Point edits in a minibinder against the chemotaxis protein CheW

The target is the purine-binding chemotaxis protein CheW from Gemmatimonadota: MSGGEDLQLVVFRVGDQDFALEISQVERILRYEAPVGLPNSPDFLEGFMAHADGMVPVVDLRRRMALDATVDDDTRTMIVEAAEQRIGVVVDRVLEVIRVDVAAIVAPPPLVRGLAAAYIAGMVTYDDTAIVILNAGKFFTTSEQVLLAEVGADE

The starting minibinder: RRHRRRIRRIRREIFAAMMEFYEEHRPSLAEFERKQRELVRRAGVRDLRELGWNARQLYRLLPQ

Predicted structure:
Amino acid sequence: MSGGEDLQLVVFRVGDQDFALEISQVERILRYEAPVGLPNSPDFLEGFMAHADGMVPVVDLRRRMALDATVDDDTRTMIVEAAEQRIGVVVDRVLEVIRVDVAAIVAPPPLVRGLAAAYIAGMVTYDDTAIVILNAGKFFTTSEQVLLAEVGADE
Amino acid sequence: RRHRRRIRRIRREIFAAMMEFYEEHRPSLAEFERKQRELVRRAGVRDLRELGWNARQLYRLLPQ
Repeated sequence: MSGGEDLQLVVFRVGDQDFALEISQVERILRYEAPVGLPNSPDFLEGFMAHADGMVPVVDLRRRMALDATVDDDTRTMIVEAAEQRIGVVVDRVLEVIRVDVAAIVAPPPLVRGLAAAYIAGMVTYDDTAIVILNAGKFFTTSEQVLLAEVGADE
Repeated sequence: RRHRRRIRRIRREIFAAMMEFYEEHRPSLAEFERKQRELVRRAGVRDLRELGWNARQLYRLLPQ
């Protein structure tokens, strides 16, 4: 079976743009719950939330892209596995799961909605819609990763 | 082009209905799989693989 040349993508919306993560990087899709703030939390974090037996840092992609972050019944938090870390990622809505041919994935433009190319794994056109595929391992910059480690050490 | 938009709409509608079904009923996996087959049949989709995912894959992503 040469299905290894296909990817399954969880497609979600932030603002007016569709994004995706490979399904293997998504652990859970949850209804939004307001994260709990901790003292000295970095500004890029919304806070932490309980998941399984631990606390997961939560970022809001809408805020990271300087968009309206109003919460409604469609708002979802995806638990994303990146390297050895779980991260809660808030999005406007999870739309579908699709299967695409790896050969159809093209290099992204250098900048999409304020996200630098380092955060973007590629782009695909699916049914006349551009979908930006994100790199789960790059949701935090190196400096942000350092700040996350410091929050955990202080607690 | 109208056909593509119809198929995309159907795919998204089935996905949304499965999410709503889970949230309202918290079904077993077997019940979830039966629901997907029912929705696919009603929408006139010939093969579950046209969705690009199956009920077990989505079930894994939902709160347990």

All structures and binding effects here are computed, and it would take experiments to confirm them.

1. The first mutant carries Ile7Met, in the binder's helix 1, where the isoleucine has no lasting contact with the target. The edit is predicted to boost binding over the starting design, so this mutant becomes the baseline. Met7 has no lasting contact either, which leaves the gain unexplained by the interface. Methionine generally suits a helix better than the beta-branched isoleucine, so the benefit may lie in the binder's own fold.

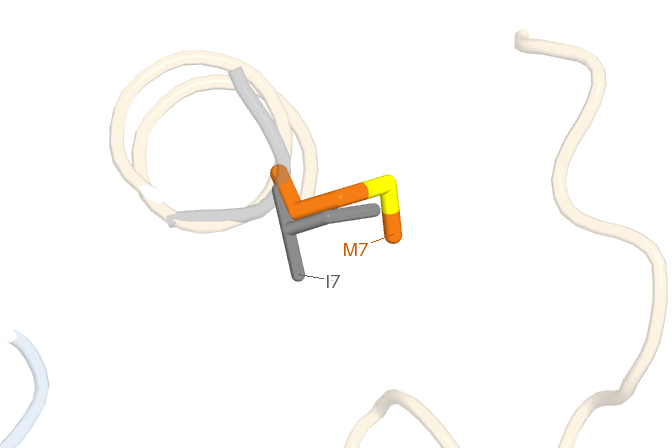
Ile7Met, with the old side chain in gray and the new one in orange; target residues, blue in close-ups, are too distant to appear here. Only one of the repeated predictions is pictured each time, with dashes for its possible hydrogen bonds; the text goes by what most predictions agree on, which may be fewer bonds.

2. Leu62Val changes the end of the binder's helix 3, where Leu62 makes a backbone hydrogen bond to target Arg28. This mutant is expected to be a weaker binder than the baseline, and leucine stays. Val62 only grazes Arg28. A backbone bond can still depend on the side chain, and valine's branching close to the main chain may shift this end of the helix.

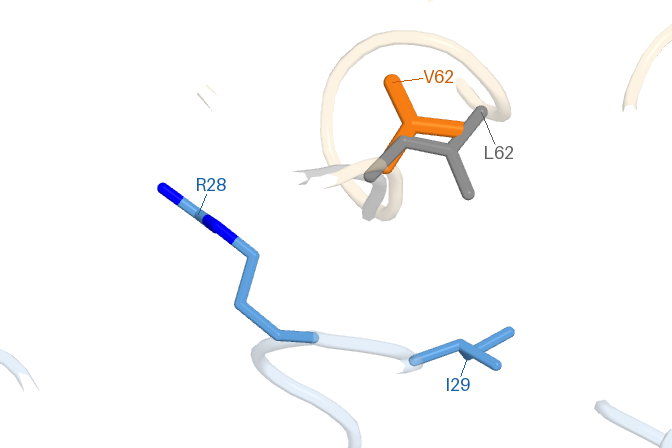
Leu62Val beside target Arg28 and Ile29.

3. His3Arg sits near the start of helix 1, at a histidine that does not engage the target. Predicted binding is essentially unchanged, and the edit is not carried forward. Arg3 finds no steady partner either, so the added positive charge probably has nothing to act on.

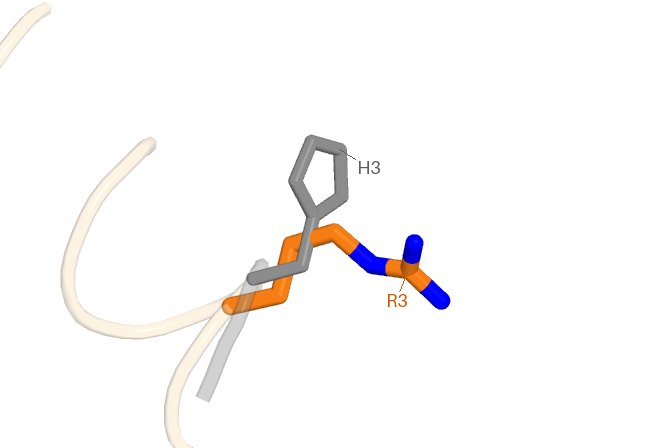
His3Arg, with no target residue near enough to be shown.

4. Phe15Met replaces a helix 1 ring that rests against the target strand at Val94, Leu95 and Glu96. The modelled interface deteriorates, and the baseline keeps Phe15. Methionine touches target Glu96 and Val97 but gives up Val94 and Leu95. A slim, flexible chain probably covers this stretch of strand less well than a broad, rigid ring.

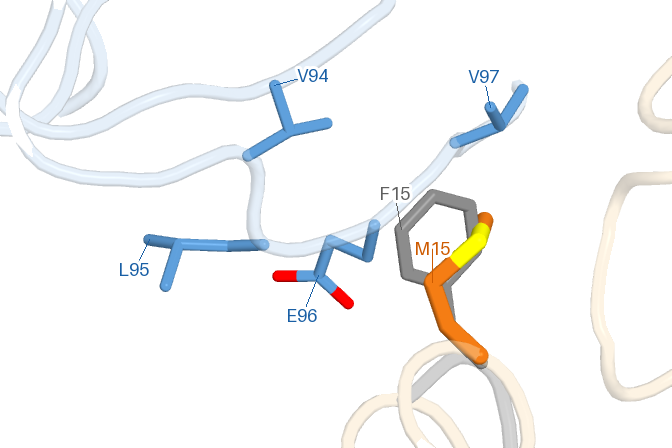
Phe15Met against target Val94, Leu95, Glu96 and Val97.

5. Trp53Phe alters the binder loop before helix 3, where the tryptophan leans on target Val97. The edit is predicted to weaken binding and is dropped. Phe53 still reaches Val97, but elsewhere binder Arg8 stops packing against target Tyr126. The larger indole may fill this space better and help set how the rest of the binder sits.

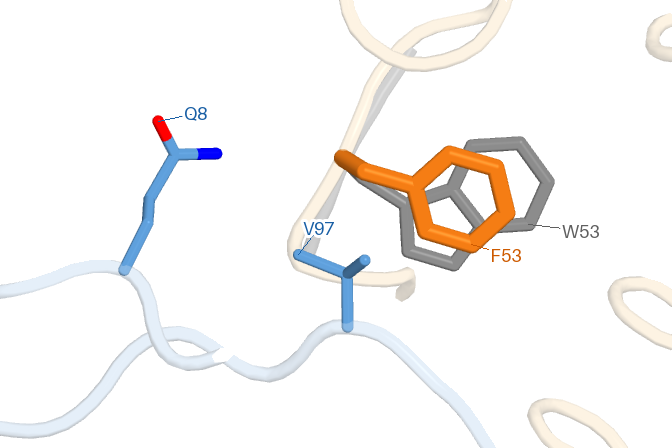
Trp53Phe with target Gln8 and Val97.

6. Leu61Ile edits a helix 3 residue that nestles among target Ile23, Val26 and Ile29 and also forms a backbone-to-backbone hydrogen bond with Ile29. The swap is predicted to diminish binding, so Leu61 remains. Ile61 keeps all of these contacts and adds target Glu27, while binder Phe15 picks up target Val97. The contacts therefore do not explain the loss, though leucine's shape may fit the hydrophobic patch, or the helix, with less strain.

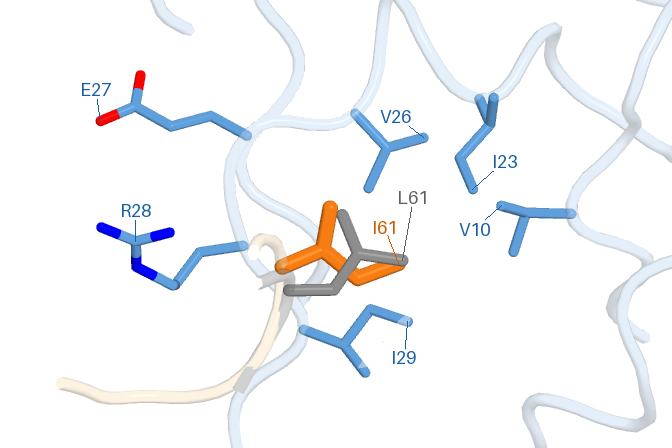
Leu61Ile among target Val10, Ile23, Val26, Glu27, Arg28 and Ile29.

7. Leu62Ile puts an isomer in place of the leucine that has the backbone hydrogen bond to target Arg28. This mutant is expected to be a much weaker binder, and the baseline stands. It cannot be placed on the target with confidence, so there are no new contacts to interpret. Isoleucine and valine are both beta-branched, which suggests that the end of helix 3 tolerates that shape poorly.

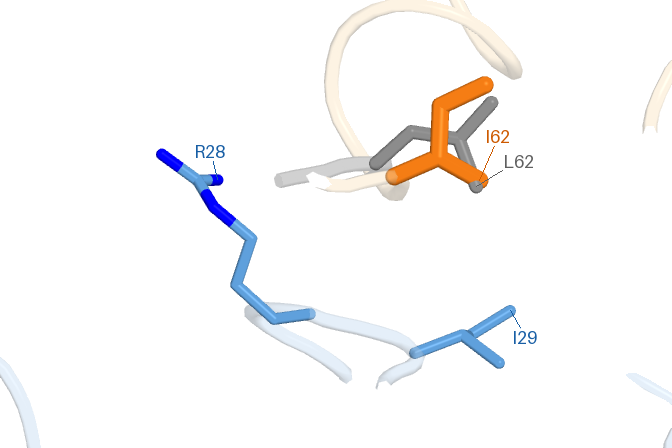
Leu62Ile near target Arg28 and Ile29.

8. Gln57Leu, also in helix 3, changes a glutamine that hydrogen bonds to target Gln8. The edit is predicted to weaken binding sharply and is not kept. No reliable binding arrangement emerges for the mutant. Leucine is similar in size but has no amide, so a plausible cause is that target Gln8 loses a polar partner that helps position the helix.

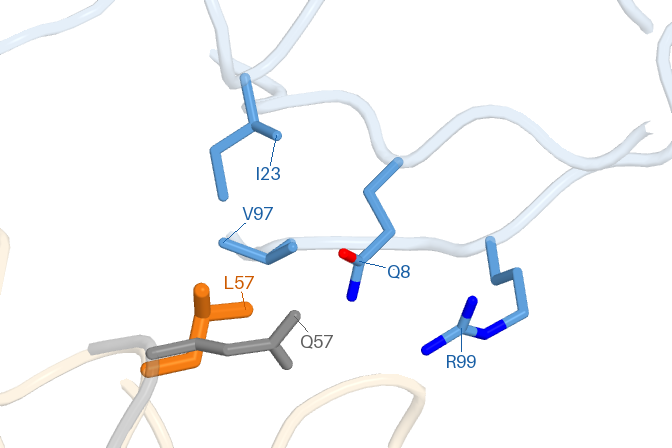
Gln57Leu with target Gln8, Ile23, Val97 and Arg99.

9. Arg11Trp is in helix 1, where the baseline's arginine hydrogen bonds to target Tyr126 and forms a salt bridge with target Asp127. The modelled interface deteriorates severely, and Arg11 stays. Trp11 holds no stable contact with the target. The indole is large but uncharged, and its bulk apparently cannot stand in for arginine's polar interactions beside this acidic loop.

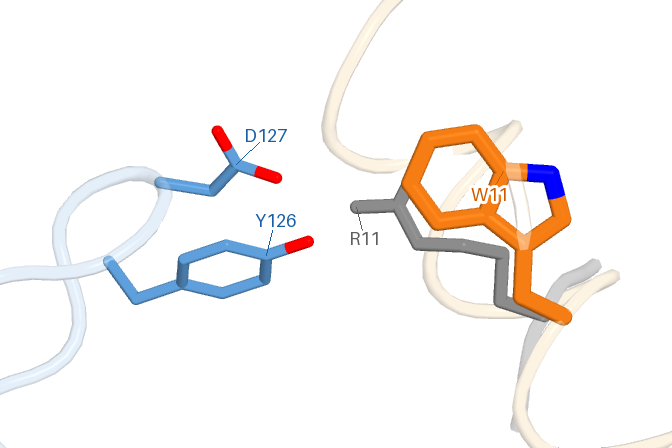
Arg11Trp next to target Tyr126 and Asp127.

10. Arg11Ile gives the same position, the partner of target Tyr126 and Asp127, a compact aliphatic side chain. It is predicted to diminish binding greatly, leaving the baseline as it is. Where this mutant would sit on the target is uncertain. With both a large and a smaller hydrophobic residue faring badly, the likely requirement is arginine's combination of charge, reach and hydrogen bonding.

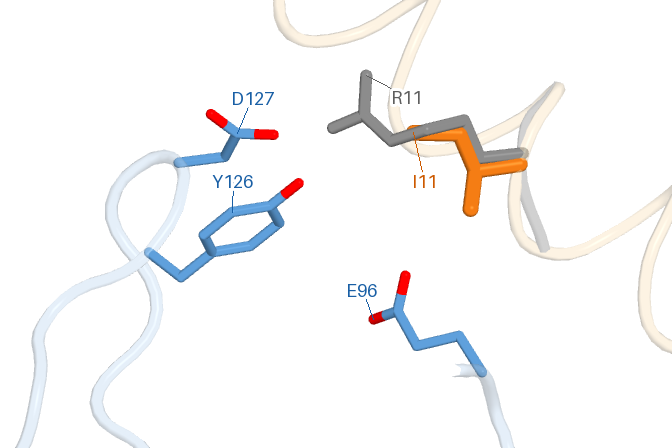
Arg11Ile, overlaid on the baseline's pose, with target Glu96, Tyr126 and Asp127.

11. Phe15Ile exchanges the ring lying on target Val94, Leu95 and Glu96 for a branched side chain. The result is expected to be a far weaker binder, so phenylalanine is retained. The modelled complex is too uncertain to read contacts from. Taken with Phe15Met, this suggests that hydrophobicity alone is insufficient here, and that the shorter isoleucine mimics the ring's reach even less well than methionine.

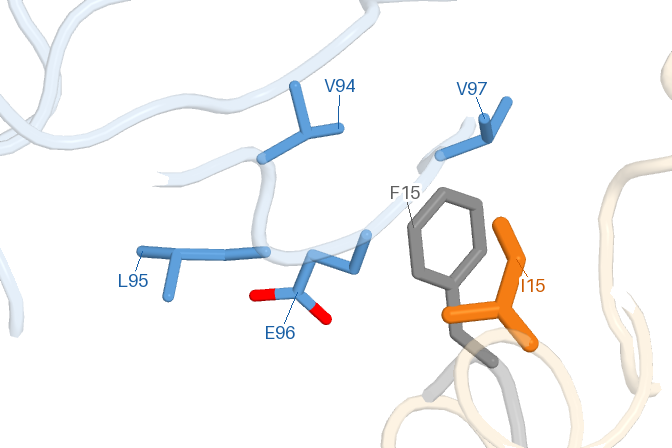
Phe15Ile alongside target Val94, Leu95, Glu96 and Val97.

12. Pro63Leu lies in the binder's C-terminal tail, where the proline rests on target Leu30. The edit is predicted to strengthen binding and joins Ile7Met in the baseline. Leu63 trades the Leu30 contact for a backbone hydrogen bond to target Arg28. Further away, binder Arg1 gains a salt bridge with target Asp128, and binder Phe15 and Met19 now touch target Val97 and Arg76, respectively. Proline has no backbone NH and restricts the main chain, so its removal may let the tail settle along the target strand.

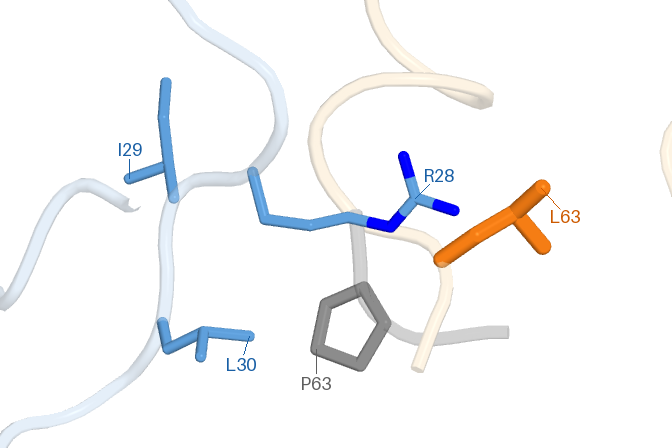
Pro63Leu with target Arg28, Ile29 and Leu30.

13. Arg8Lys changes a busy helix 1 residue. On the target, Arg8 forms a salt bridge with Glu96, hydrogen bonds to Thr129 and the Tyr126 backbone, and lies against Tyr126 and Asp127. The modelled interface improves, and Lys8 enters the baseline. Lysine keeps only the Asp127 packing and the Thr129 hydrogen bond, but its neighbours rearrange. Binder Arg11 gains a salt bridge with target Glu96 and now packs against Tyr126 instead of hydrogen bonding to it. Binder Arg4 meets target Asp127, while binder Arg1 loses its bridge to Asp128. The slimmer lysine may relieve crowding among the arginines and let Arg11 take over Glu96.

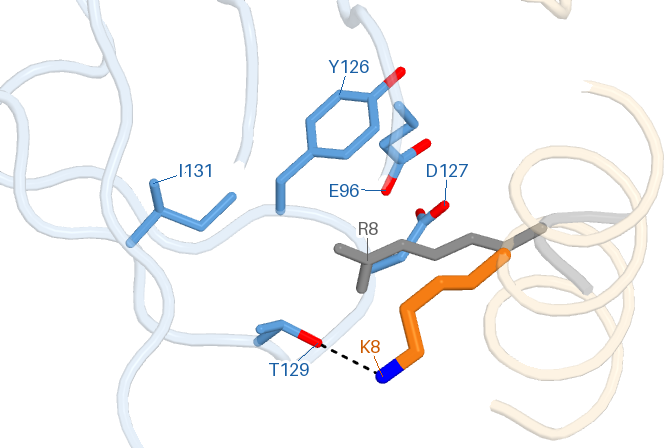
Arg8Lys among target Glu96, Tyr126, Asp127, Thr129 and Ile131.

14. Gly52Glu adds a side chain in the loop before helix 3, where the glycine makes a backbone hydrogen bond to target Gln8. This is predicted to diminish binding, and Gly52 is kept. Glu52 preserves that bond, touches target Ile98 and hydrogen bonds to target Tyr126, so the contacts do not account for the result. The loop may need a backbone conformation that is easier for glycine, or the carboxylate may be costly to take out of water.

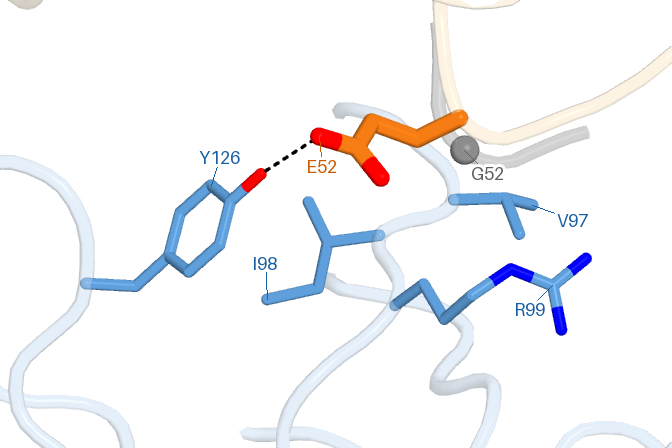
Gly52Glu near target Val97, Ile98, Arg99 and Tyr126.

15. Arg12Leu removes a helix 1 charge from mixed surroundings. Arg12 forms salt bridges with target Asp18 and Glu96 and lies against Leu95 and Glu96, but it is also close to the target's positively charged Arg13. The mutant is expected to be a weaker binder and is set aside. Leu12 keeps the packing, while the salt bridges disappear along with the like-charge contact. The attraction to the acidic residues seems to outweigh any repulsion from Arg13.

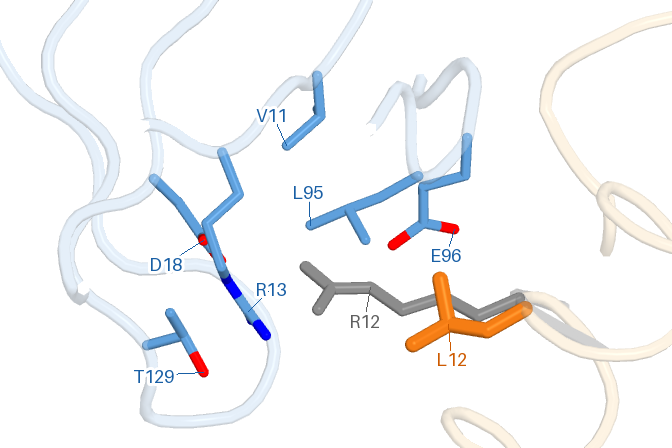
Arg12Leu with target Val11, Arg13, Asp18, Leu95, Glu96 and Thr129.

16. Leu63Met returns to the tail, where the leucine has a backbone hydrogen bond to target Arg28. The modelled interface is about as good as before, so the baseline retains Leu63. Met63 makes the same bond. This fits the idea that the earlier gain here comes from freeing the backbone of proline, with the particular side chain mattering less.

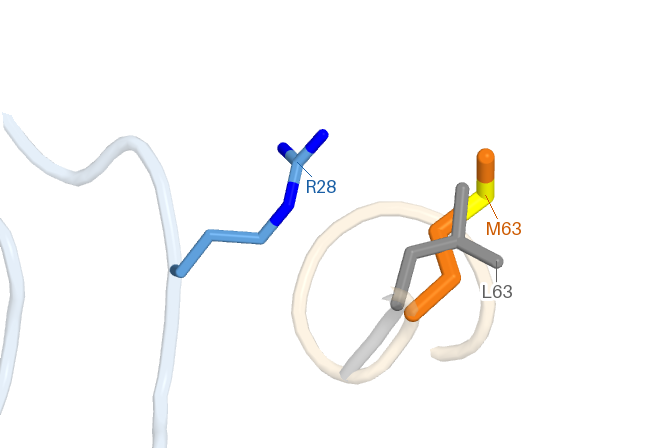
Leu63Met beside target Arg28.

17. Leu62Gln places a polar residue at the end of helix 3, where the leucine in the present baseline only brushes target Ile29. The edit is predicted to weaken binding greatly and is discarded. Gln62 makes glancing contact with target Arg28 and Ile29, binder Met19 gains target Ile29, and binder Phe15 loses target Val97. Glutamine is not beta-branched, so branching cannot explain every loss at this position. More likely, leucine's shape and hydrophobicity together support the binder's own packing and hold this segment in place.

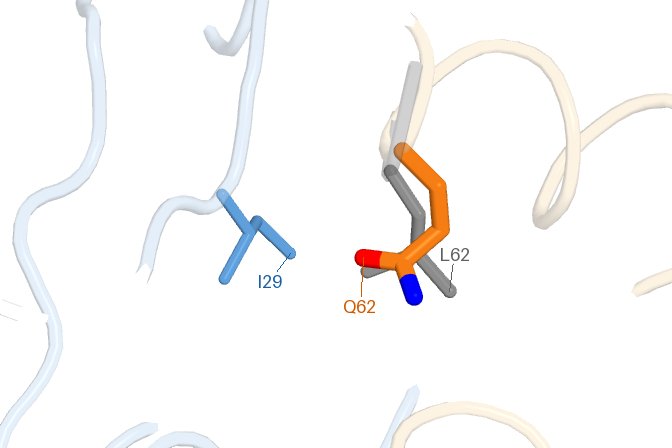
Leu62Gln next to target Ile29.

The best design overall carries Ile7Met, Arg8Lys and Pro63Leu, and is predicted to bind much more strongly than the starting minibinder, with a confidently modelled interface.

Its sequence: RRHRRRMKRIRREIFAAMMEFYEEHRPSLAEFERKQRELVRRAGVRDLRELGWNARQLYRLLLQ

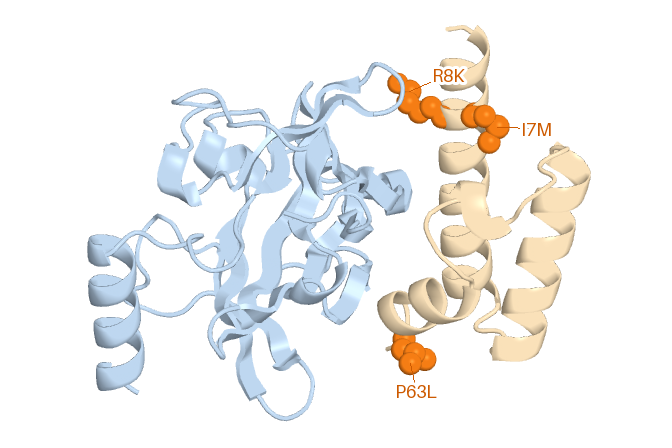
The final complex, with the target in pale blue, the binder in pale orange and the side chains that differ from the start as orange spheres.

For this face of CheW, the predictions favor a helix 1 that presents positive side chains to the target's acidic Asp18, Glu96, Asp127 and Asp128. That means arginine at binder positions 11 and 12, and lysine in preference to arginine at 8. Binder Arg4 also pairs with target Asp128, and binder Glu23 with target Arg31 and Arg76, although neither position is tested by an edit.

For packing, the predictions favor phenylalanine at binder position 15 across target Val94 to Val97, tryptophan at 53 on Val97, and leucine at 61 in the patch formed by Ile23, Val26 and Ile29. They also favor keeping binder Gly52 and Gln57 as hydrogen-bond partners for target Gln8, and a residue such as leucine or methionine at 63 for the backbone bond to target Arg28. Binder Met7 and Leu62 are preferred despite little direct contact, possibly for the sake of the fold.

The modelled results argue against hydrophobic replacements for binder Arg11, Arg12 or Gln57, smaller side chains at 15 and 53, beta-branching at 61 or 62, glutamine at 62, glutamate at 52 and proline at 63. Extra contacts alone are a poor guide, since Leu61Ile and Gly52Glu both add some and are still predicted to weaken binding.